Target: ORF9 from Betabaculovirus, possibly a single domain of it: MVSLVDLHAEQRRLREKWNNNYNEQTKILNQTNQTSLTVCEERLKEKKFLCERMRILLAEIDVIEKQMDSVRDRITAYLNKLL

Starting design, a 71-residue minibinder: SKKRLDERPPDEARHIQEVMSDLRGDGRFQERAADPKRLIKEMLDFFDEGVNNGNIDALDQAQAVLDRILA

This is the structural model for those sequences.
């Protein structure tokens, strides 16, 4: 049986994963913004690489958020029975 | 069995309050002025259009969306 302590620990773990993903997204967005507006093949390849990494992070954060929603719902149900 | 929070041992009550506080403090909806996932996807779509079809205007649009995300 999963305890409230276990659910709370899982919630904190998922929040940390979410924060790490969010911070990495911010770094990539800033890197994308620092790339020169002058069009050249090297700059375009750099932007393509950053965009690919960004799509991966978006897919990962969607999974993390679904897991967070599940844990939140389980905690809420647990508390409704308790209180 | 249900009990009010003030009817529980102090250690248990404190943990329940901490859990409830963490539920209210879900930070997924802070930090950015707009819906960041939708705007980021839009930026990426404009960028792909620009690259795939040689569309300089689409690249400019991607930058404009990025400026909004970072504002």
């Amino acid at each position: 049986m999963v305890s409230l302590v276990d659910l709370h620990a899982e919630q904190r773990r998922l929040r940390e994963k979410w924060n790490n993903n969010y911070n990495e997204q911010t770094k990539i967005l800033n890197q994308t913004n620092q790339t020169s507006l002058t069009v050249c093949e090297e700059r375009l390849k750099e932007k393509k690489f950053l965009c690919e990494r960004m799509r991966i992070l978006l897919a990962e954060i969607d999974v993390i958020e679904k897991q967070m929603d599940s844990v939140r719902d389980r905690i809420t149900a647990y508390l409704n029975k308790l209180l | 069995s249900k009990k009010r929070l003030d009817e529980r041992p102090p250690d248990e009550a404190r943990h329940i309050q901490e859990v409830m506080s963490d539920l209210r403090g879900d930070g997924r909806f802070q930090e950015r002025a707009a819906d960041p996932k939708r705007l980021i996807k839009e930026m990426l779509d404009f960028f792909d259009e620009g690259v795939n079809n040689g569309n300089i205007d689409a690249l400019d649009q991607a930058q404009a969306v990025l400026d909004r995300i970072l504002a």

All structures and outcomes here are computed predictions, and none was measured.

## Trial 1: position 22

Predicted affinity after changing D to Y at position 22, in the binder's first helix, stood level with that of the starting design, which remained the baseline. The aspartate had hydrogen-bonded to the target's H8. Tyrosine gave up that bond but lay against the target's H8, Q11, R12 and R15, and its side chain hydrogen-bonded to R15. The broader contact apparently just offset what was lost.

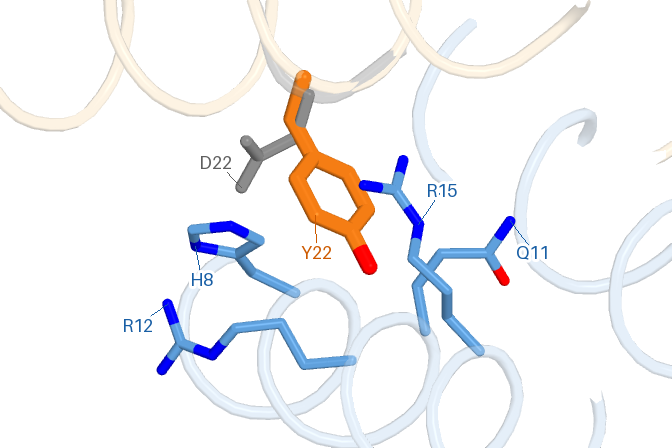
D to Y at binder position 22, with the old side chain gray, the new one orange, and target H8, Q11, R12 and R15 blue. Here and below, any dashes link polar atoms that lie close in one sampled model; the text follows the consensus of the predictions, so the two can differ.

## Trial 2: position 29

With F to A at position 29, modelled binding rose sharply, and this variant became the baseline. The phenylalanine, in the first helix, had made no consistent contact with the target, whereas alanine nestled against the target's W18. Elsewhere, binder R8, V19 and L23 gained contacts with target L83, I75 and Q11, respectively, while binder I16 left target L82. The rigid ring may have kept the helix from settling into place, so a smaller side chain could have improved the fit well beyond its own position.

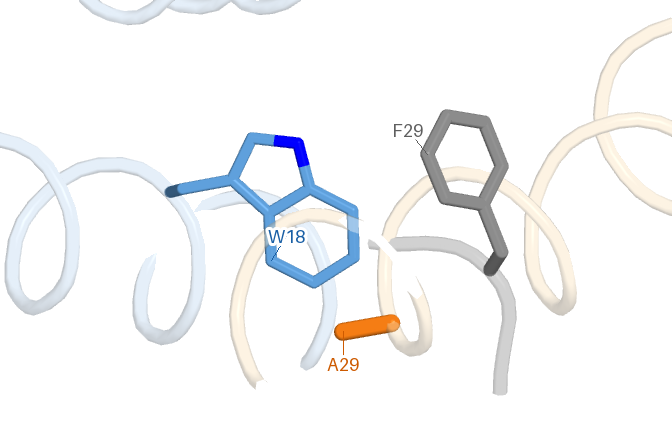
F to A at binder position 29, beside target W18.

## Trial 3: position 67

The variant with D to N at position 67 seemed, in the model, to have the same affinity as the baseline and was set aside. Both side chains, on the second helix, only grazed the target's N33, so the charge probably had little to do there. A distant salt bridge between binder D22 and target R12 disappeared without evident cost.

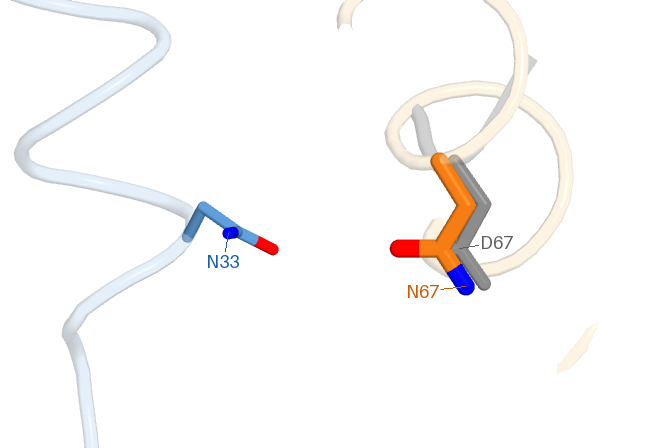
D to N at binder position 67, near target N33.

## Trial 4: position 62

Substituting A to E at position 62 was neutral for predicted binding and was not kept. Alanine, in the second helix, had scarcely reached the target's L37. Glutamate formed a salt bridge with target K47, and binder K41 gained one with target D62. However, binder Q63 lost its hydrogen bond to target N33, and binder L23 and V51 lost contact with target Q11 and K48. The gains and losses may have cancelled.

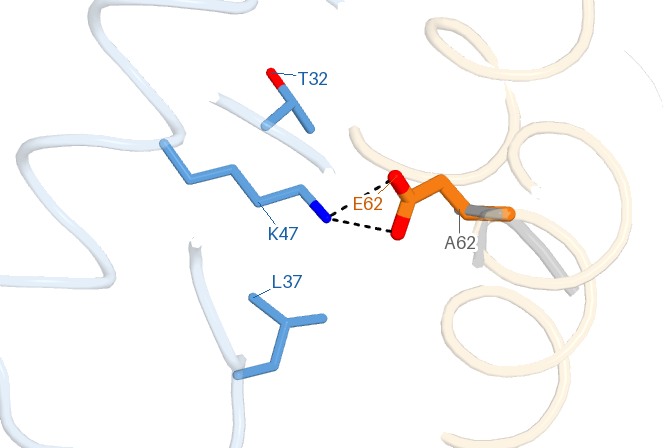
A to E at binder position 62, with target T32, L37 and K47.

## Trial 5: position 23

The next variant carried L to N at position 23, and the computed verdict was neutral, leaving the baseline in place. Leucine, in the first helix, had rested against the target's Q11, R72 and I75. Asparagine still touched R72 and I75 and hydrogen-bonded to target Q11 and T76. Nearby contacts shifted, with binder H15 losing target L4 and H8. This partly polar patch seemed able to accommodate either a hydrophobic side chain or an amide.

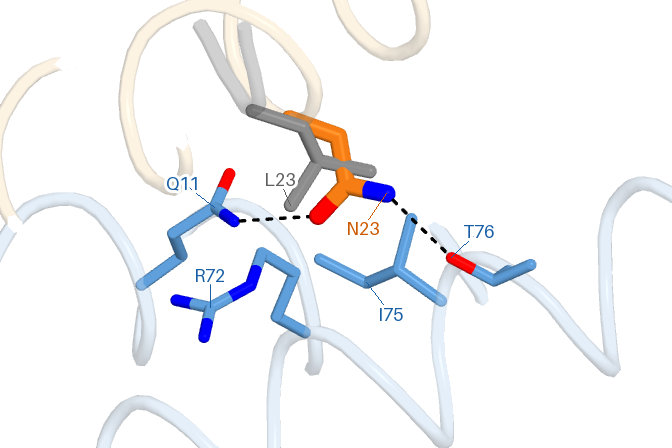
L to N at binder position 23, among target Q11, R72, I75 and T76.

## Trial 6: position 16

Predicted affinity after changing I to P at position 16 fell far below that of the baseline, and the substitution was dropped. Isoleucine had made a hydrophobic contact with the target's L79. The proline variant could not be placed reliably on the target, so its contacts are unknown. Proline lacks the backbone NH that helical hydrogen bonding needs, and it may have distorted the first helix as well as removing the isoleucine's contact.

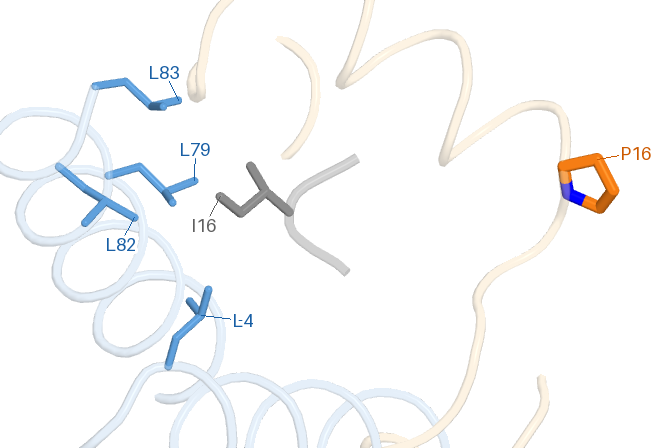
I to P at binder position 16, laid onto the earlier design's pose, with target L4, L79, L82 and L83.

## Trial 7: position 8

With R to Y at position 8, modelled binding held steady, and the baseline stayed. Arginine, in the loop before the first helix, had hydrogen-bonded to the backbone of target L82 and leaned against L82 and L83. Tyrosine preserved the hydrogen bond and the L83 contact. This suggests that a long side chain able to donate a hydrogen bond was sufficient, with no need for a positive charge.

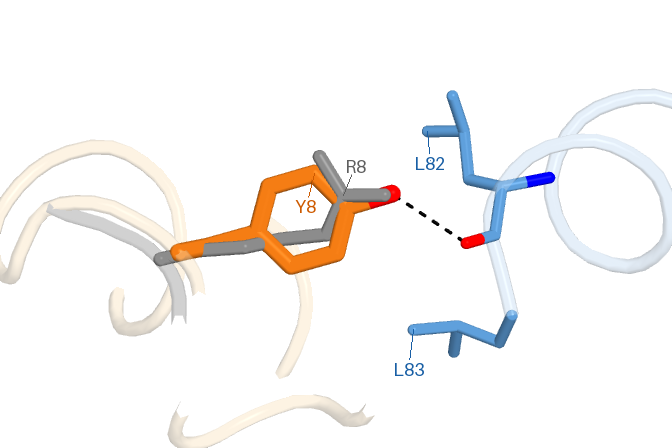
R to Y at binder position 8, beside target L82 and L83.

## Trial 8: position 26

The variant with D to N at position 26 appeared to match the baseline in computed affinity and was not adopted. Aspartate, in the first helix, had formed a salt bridge with target R15, hydrogen-bonded to Q11 and touched M68. Asparagine hydrogen-bonded to R15 instead and stayed against M68, while binder D22 also lost its salt bridge with R15. Neutral polar contact with this arginine evidently served about as well as charge pairing.

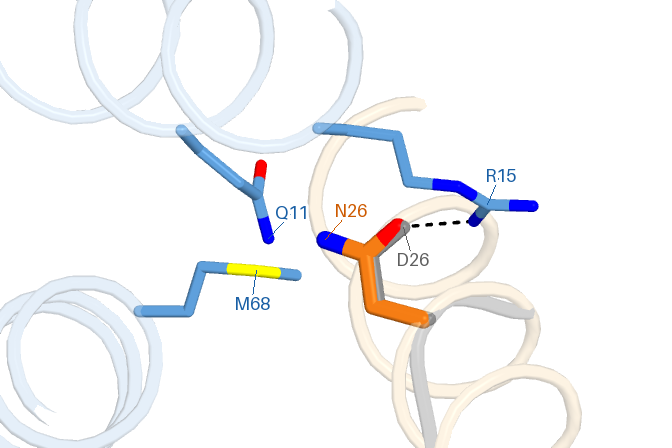
D to N at binder position 26, with target Q11, R15 and M68.

## Trial 9: position 67

Substituting D to F at position 67 was neutral for predicted binding, so the aspartate stayed. Even the large ring only brushed the target's N33, and binder Q63 lost its hydrogen bond to that residue. With acid, amide and aromatic side chains all faring alike, this position probably lay too far toward the edge of the interface to matter much.

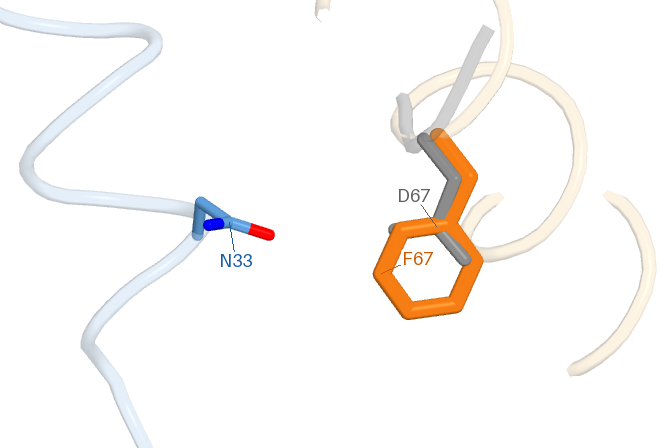
D to F at binder position 67, near target N33.

## Trial 10: position 44

This variant carried L to N at position 44, which the model judged strongly destabilizing for binding, and it was discarded. The binder's leucine, in the first helix, had fitted against target C51, M54 and R55, with a backbone hydrogen bond to R55. No dependable pose emerged with asparagine. A likely explanation is that an amide is costly to strip of water and gains little from a largely hydrophobic surface.

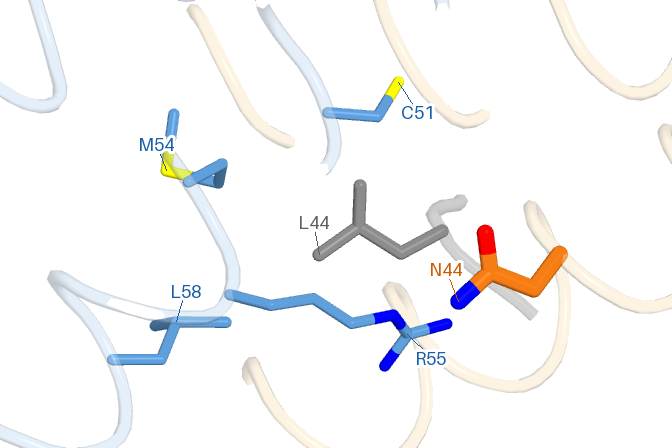
L to N at binder position 44, laid onto the earlier design's pose, with target C51, M54, R55 and L58.

## Trial 11: position 44

Predicted affinity after changing L to P at position 44 stood far below that of the baseline, so leucine was retained. Proline still touched target C51 and R55 but lost M54 and the backbone hydrogen bond. Binder F47 lost target K48 and gained T32, and binder K41 reached target L58 and D62. Together with the asparagine result, this suggested a need for a sizeable hydrophobic side chain, although proline may also have bent the helix.

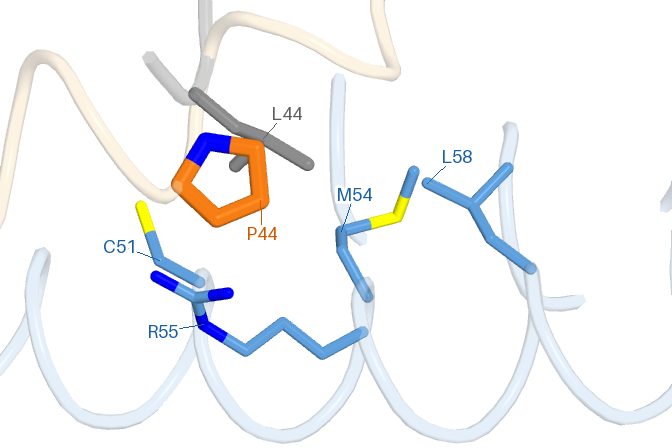
L to P at binder position 44, with target C51, M54, R55 and L58.

## Trial 12: position 29

With A to M at position 29, modelled binding was essentially unchanged, and alanine was kept. Methionine maintained the contact with target W18 and extended to R15, but binder Q30 and A33 lost touch with target W18 and Y22, respectively. Since methionine was tolerated, size alone was unlikely to have been the trouble with the original phenylalanine. A flexible chain can bend aside where a rigid ring cannot.

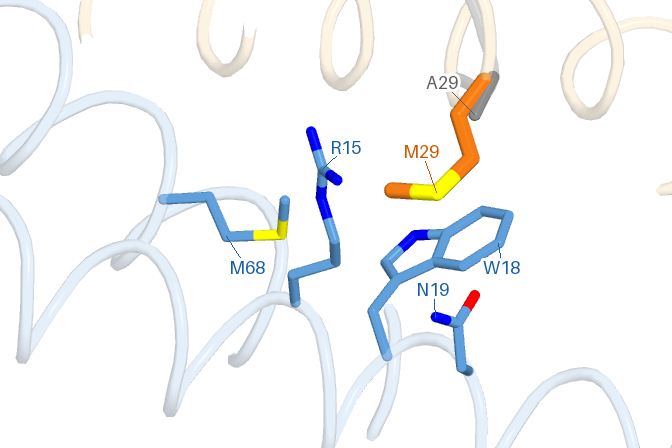
A to M at binder position 29, with target R15, W18, N19 and M68.

## Trial 13: position 48

The variant with D to E at position 48 seemed to equal the baseline in predicted affinity and was not carried forward. Either acid, on the first helix, formed a salt bridge with the target's R55, although with glutamate binder L44 lost its backbone hydrogen bond to that arginine. The long, flexible arginine could presumably meet a carboxylate at either distance.

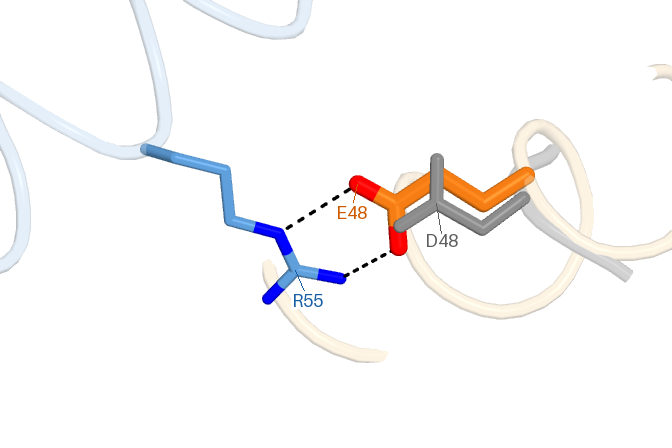
D to E at binder position 48, beside target R55.

## Trial 14: position 37

Substituting K to R at position 37 was neutral for computed binding and left the baseline as it was. Lysine, in the first helix, had formed salt bridges with the target's D62 and E65. Arginine kept the E65 bridge, lost D62 and lay against target L58 and I61. Both basic side chains suited this acidic patch, and the added contact may have compensated for the missing charge pair.

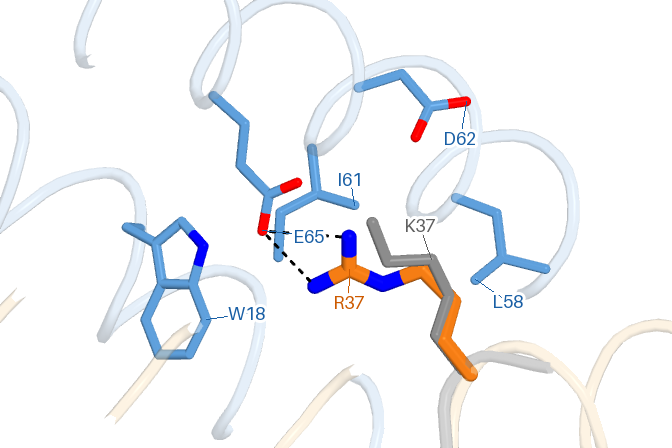
K to R at binder position 37, with target W18, L58, I61, D62 and E65.

## Trial 15: position 19

The next substitution, V to Y at position 19, was predicted to be strongly destabilizing for binding and was rejected. Valine, in the first helix, had sat among the target's L4, H8 and I75. Tyrosine kept I75 and reached L79 but lost L4 and H8. Binder H15 also lost target L4, and binder K2 lost its hold on target N80 and K81. The ring was probably too large for the space, loosening this end of the interface.

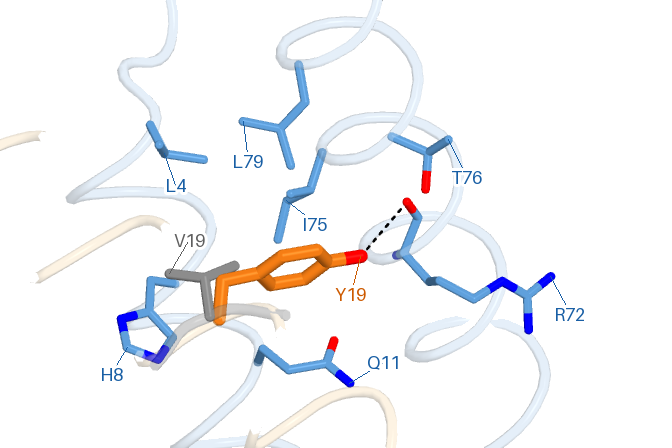
V to Y at binder position 19, with target L4, H8, Q11, R72, I75, T76 and L79.

## Trial 16: position 40

Predicted affinity after changing I to P at position 40 stood far below that of the baseline, which was retained. Isoleucine had spanned the target's hydrophobic L29, M54 and L58, whereas proline reached only M54 and L58. Far away, binder R8, V19 and L23 lost their contacts with target L83, I75 and Q11. Such distant losses suggest that proline altered the course of the long first helix.

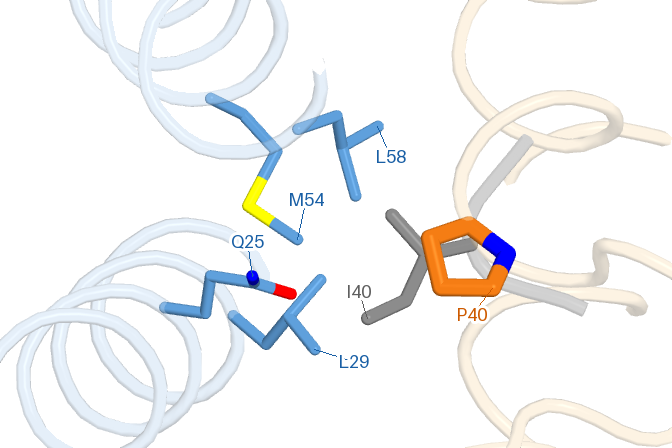
I to P at binder position 40, with target Q25, L29, M54 and L58.

## Trial 17: position 43

With M to W at position 43, modelled binding held steady, and the substitution was not kept. Methionine, in the first helix, had only skimmed the target's L29. Tryptophan covered target L29, T32, C51 and M54, and binder I69 gained contact with L29, while binder Q63 lost its hydrogen bond to target N33. There was evidently room for a large ring, but the contacts do not explain why filling it brought no gain.

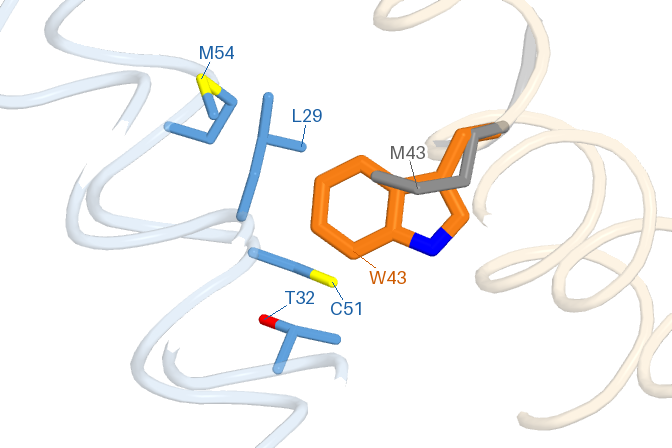
M to W at binder position 43, with target L29, T32, C51 and M54.

## Trial 18: position 36

The variant with P to R at position 36 had a higher predicted affinity than the baseline and replaced it. Proline, within the first helix, had made no lasting contact with the target. Arginine lay along target Y22 and L29 and hydrogen-bonded to T26 and the backbone of Y22. Binder I69 also gained target L29, while binder L23 lost target Q11. Arginine's hydrocarbon stem and polar tip suited this mixed surface, and removing a proline may have steadied the helix, though the trial could not separate these effects.

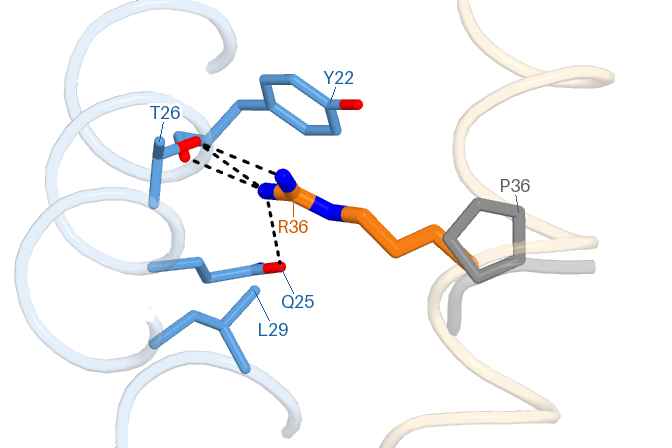
P to R at binder position 36, with target Y22, Q25, T26 and L29.

## Trial 19: position 30

Substituting Q to R at position 30 was neutral for predicted binding, and glutamine stayed. Glutamine, in the first helix, had rested against the target's W18. Arginine kept that contact, touched target M68 and formed salt bridges with target E65 and D69. It also came close to the target's positively charged R72, and that repulsion may have offset the new attraction.

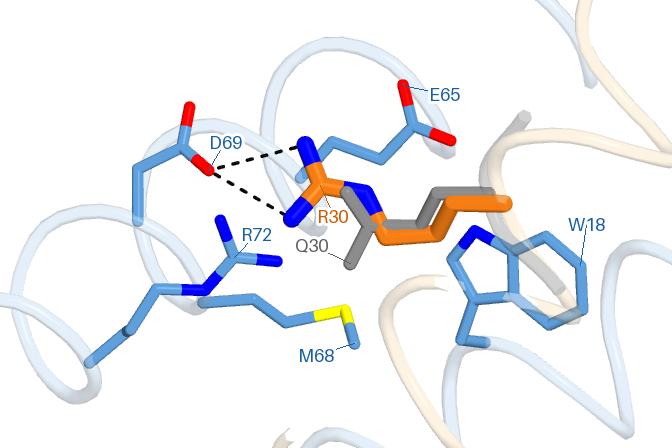
Q to R at binder position 30, with target W18, E65, M68, D69 and R72.

## The resulting design

The best design combined F to A at position 29 with P to R at position 36. Its interface was modelled with confidence, and it was predicted to bind far better than the starting design.

Final sequence: SKKRLDERPPDEARHIQEVMSDLRGDGRAQERAADRKRLIKEMLDFFDEGVNNGNIDALDQAQAVLDRILA

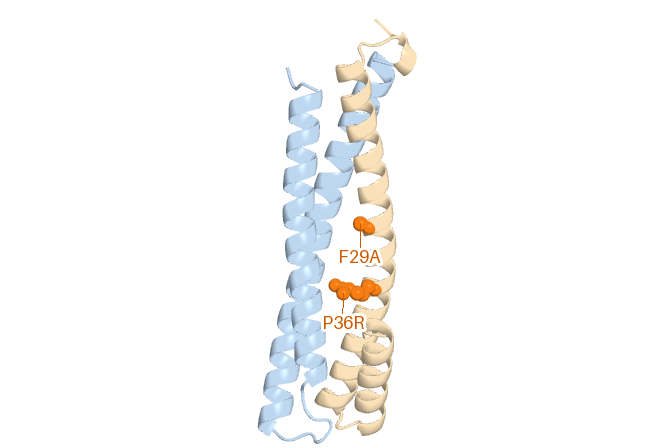
The whole final complex, with the target pale blue, the binder pale orange and the side chains that differ from the start as orange spheres.

## What this target wants from a binder

The predictions favored a long first helix with well-fitted hydrophobic side chains: binder I16 against target L79, binder V19 among target L4, H8 and I75, binder I40 against target L29, M54 and L58, and binder L44 against target C51, M54 and R55. They also favored alanine or flexible methionine at binder position 29, facing target W18, and arginine at binder position 36, reaching target Y22, T26 and L29.

Around these, binder D22 and D26 paired with target R15, binder D45 and D48 with target R55, and binder K37 with target D62 and E65. The binder's opening loop held the target's C-terminal end, and binder F47 and the second helix added further contact. The substitutions tried at binder positions 8, 22, 23, 26, 30, 37, 43, 48, 62 and 67 made little predicted difference, even when they added salt bridges or wider contact.

The predictions argued against proline within the first helix, a bulky aromatic ring at binder position 19 or 29, and a small polar side chain at binder position 44.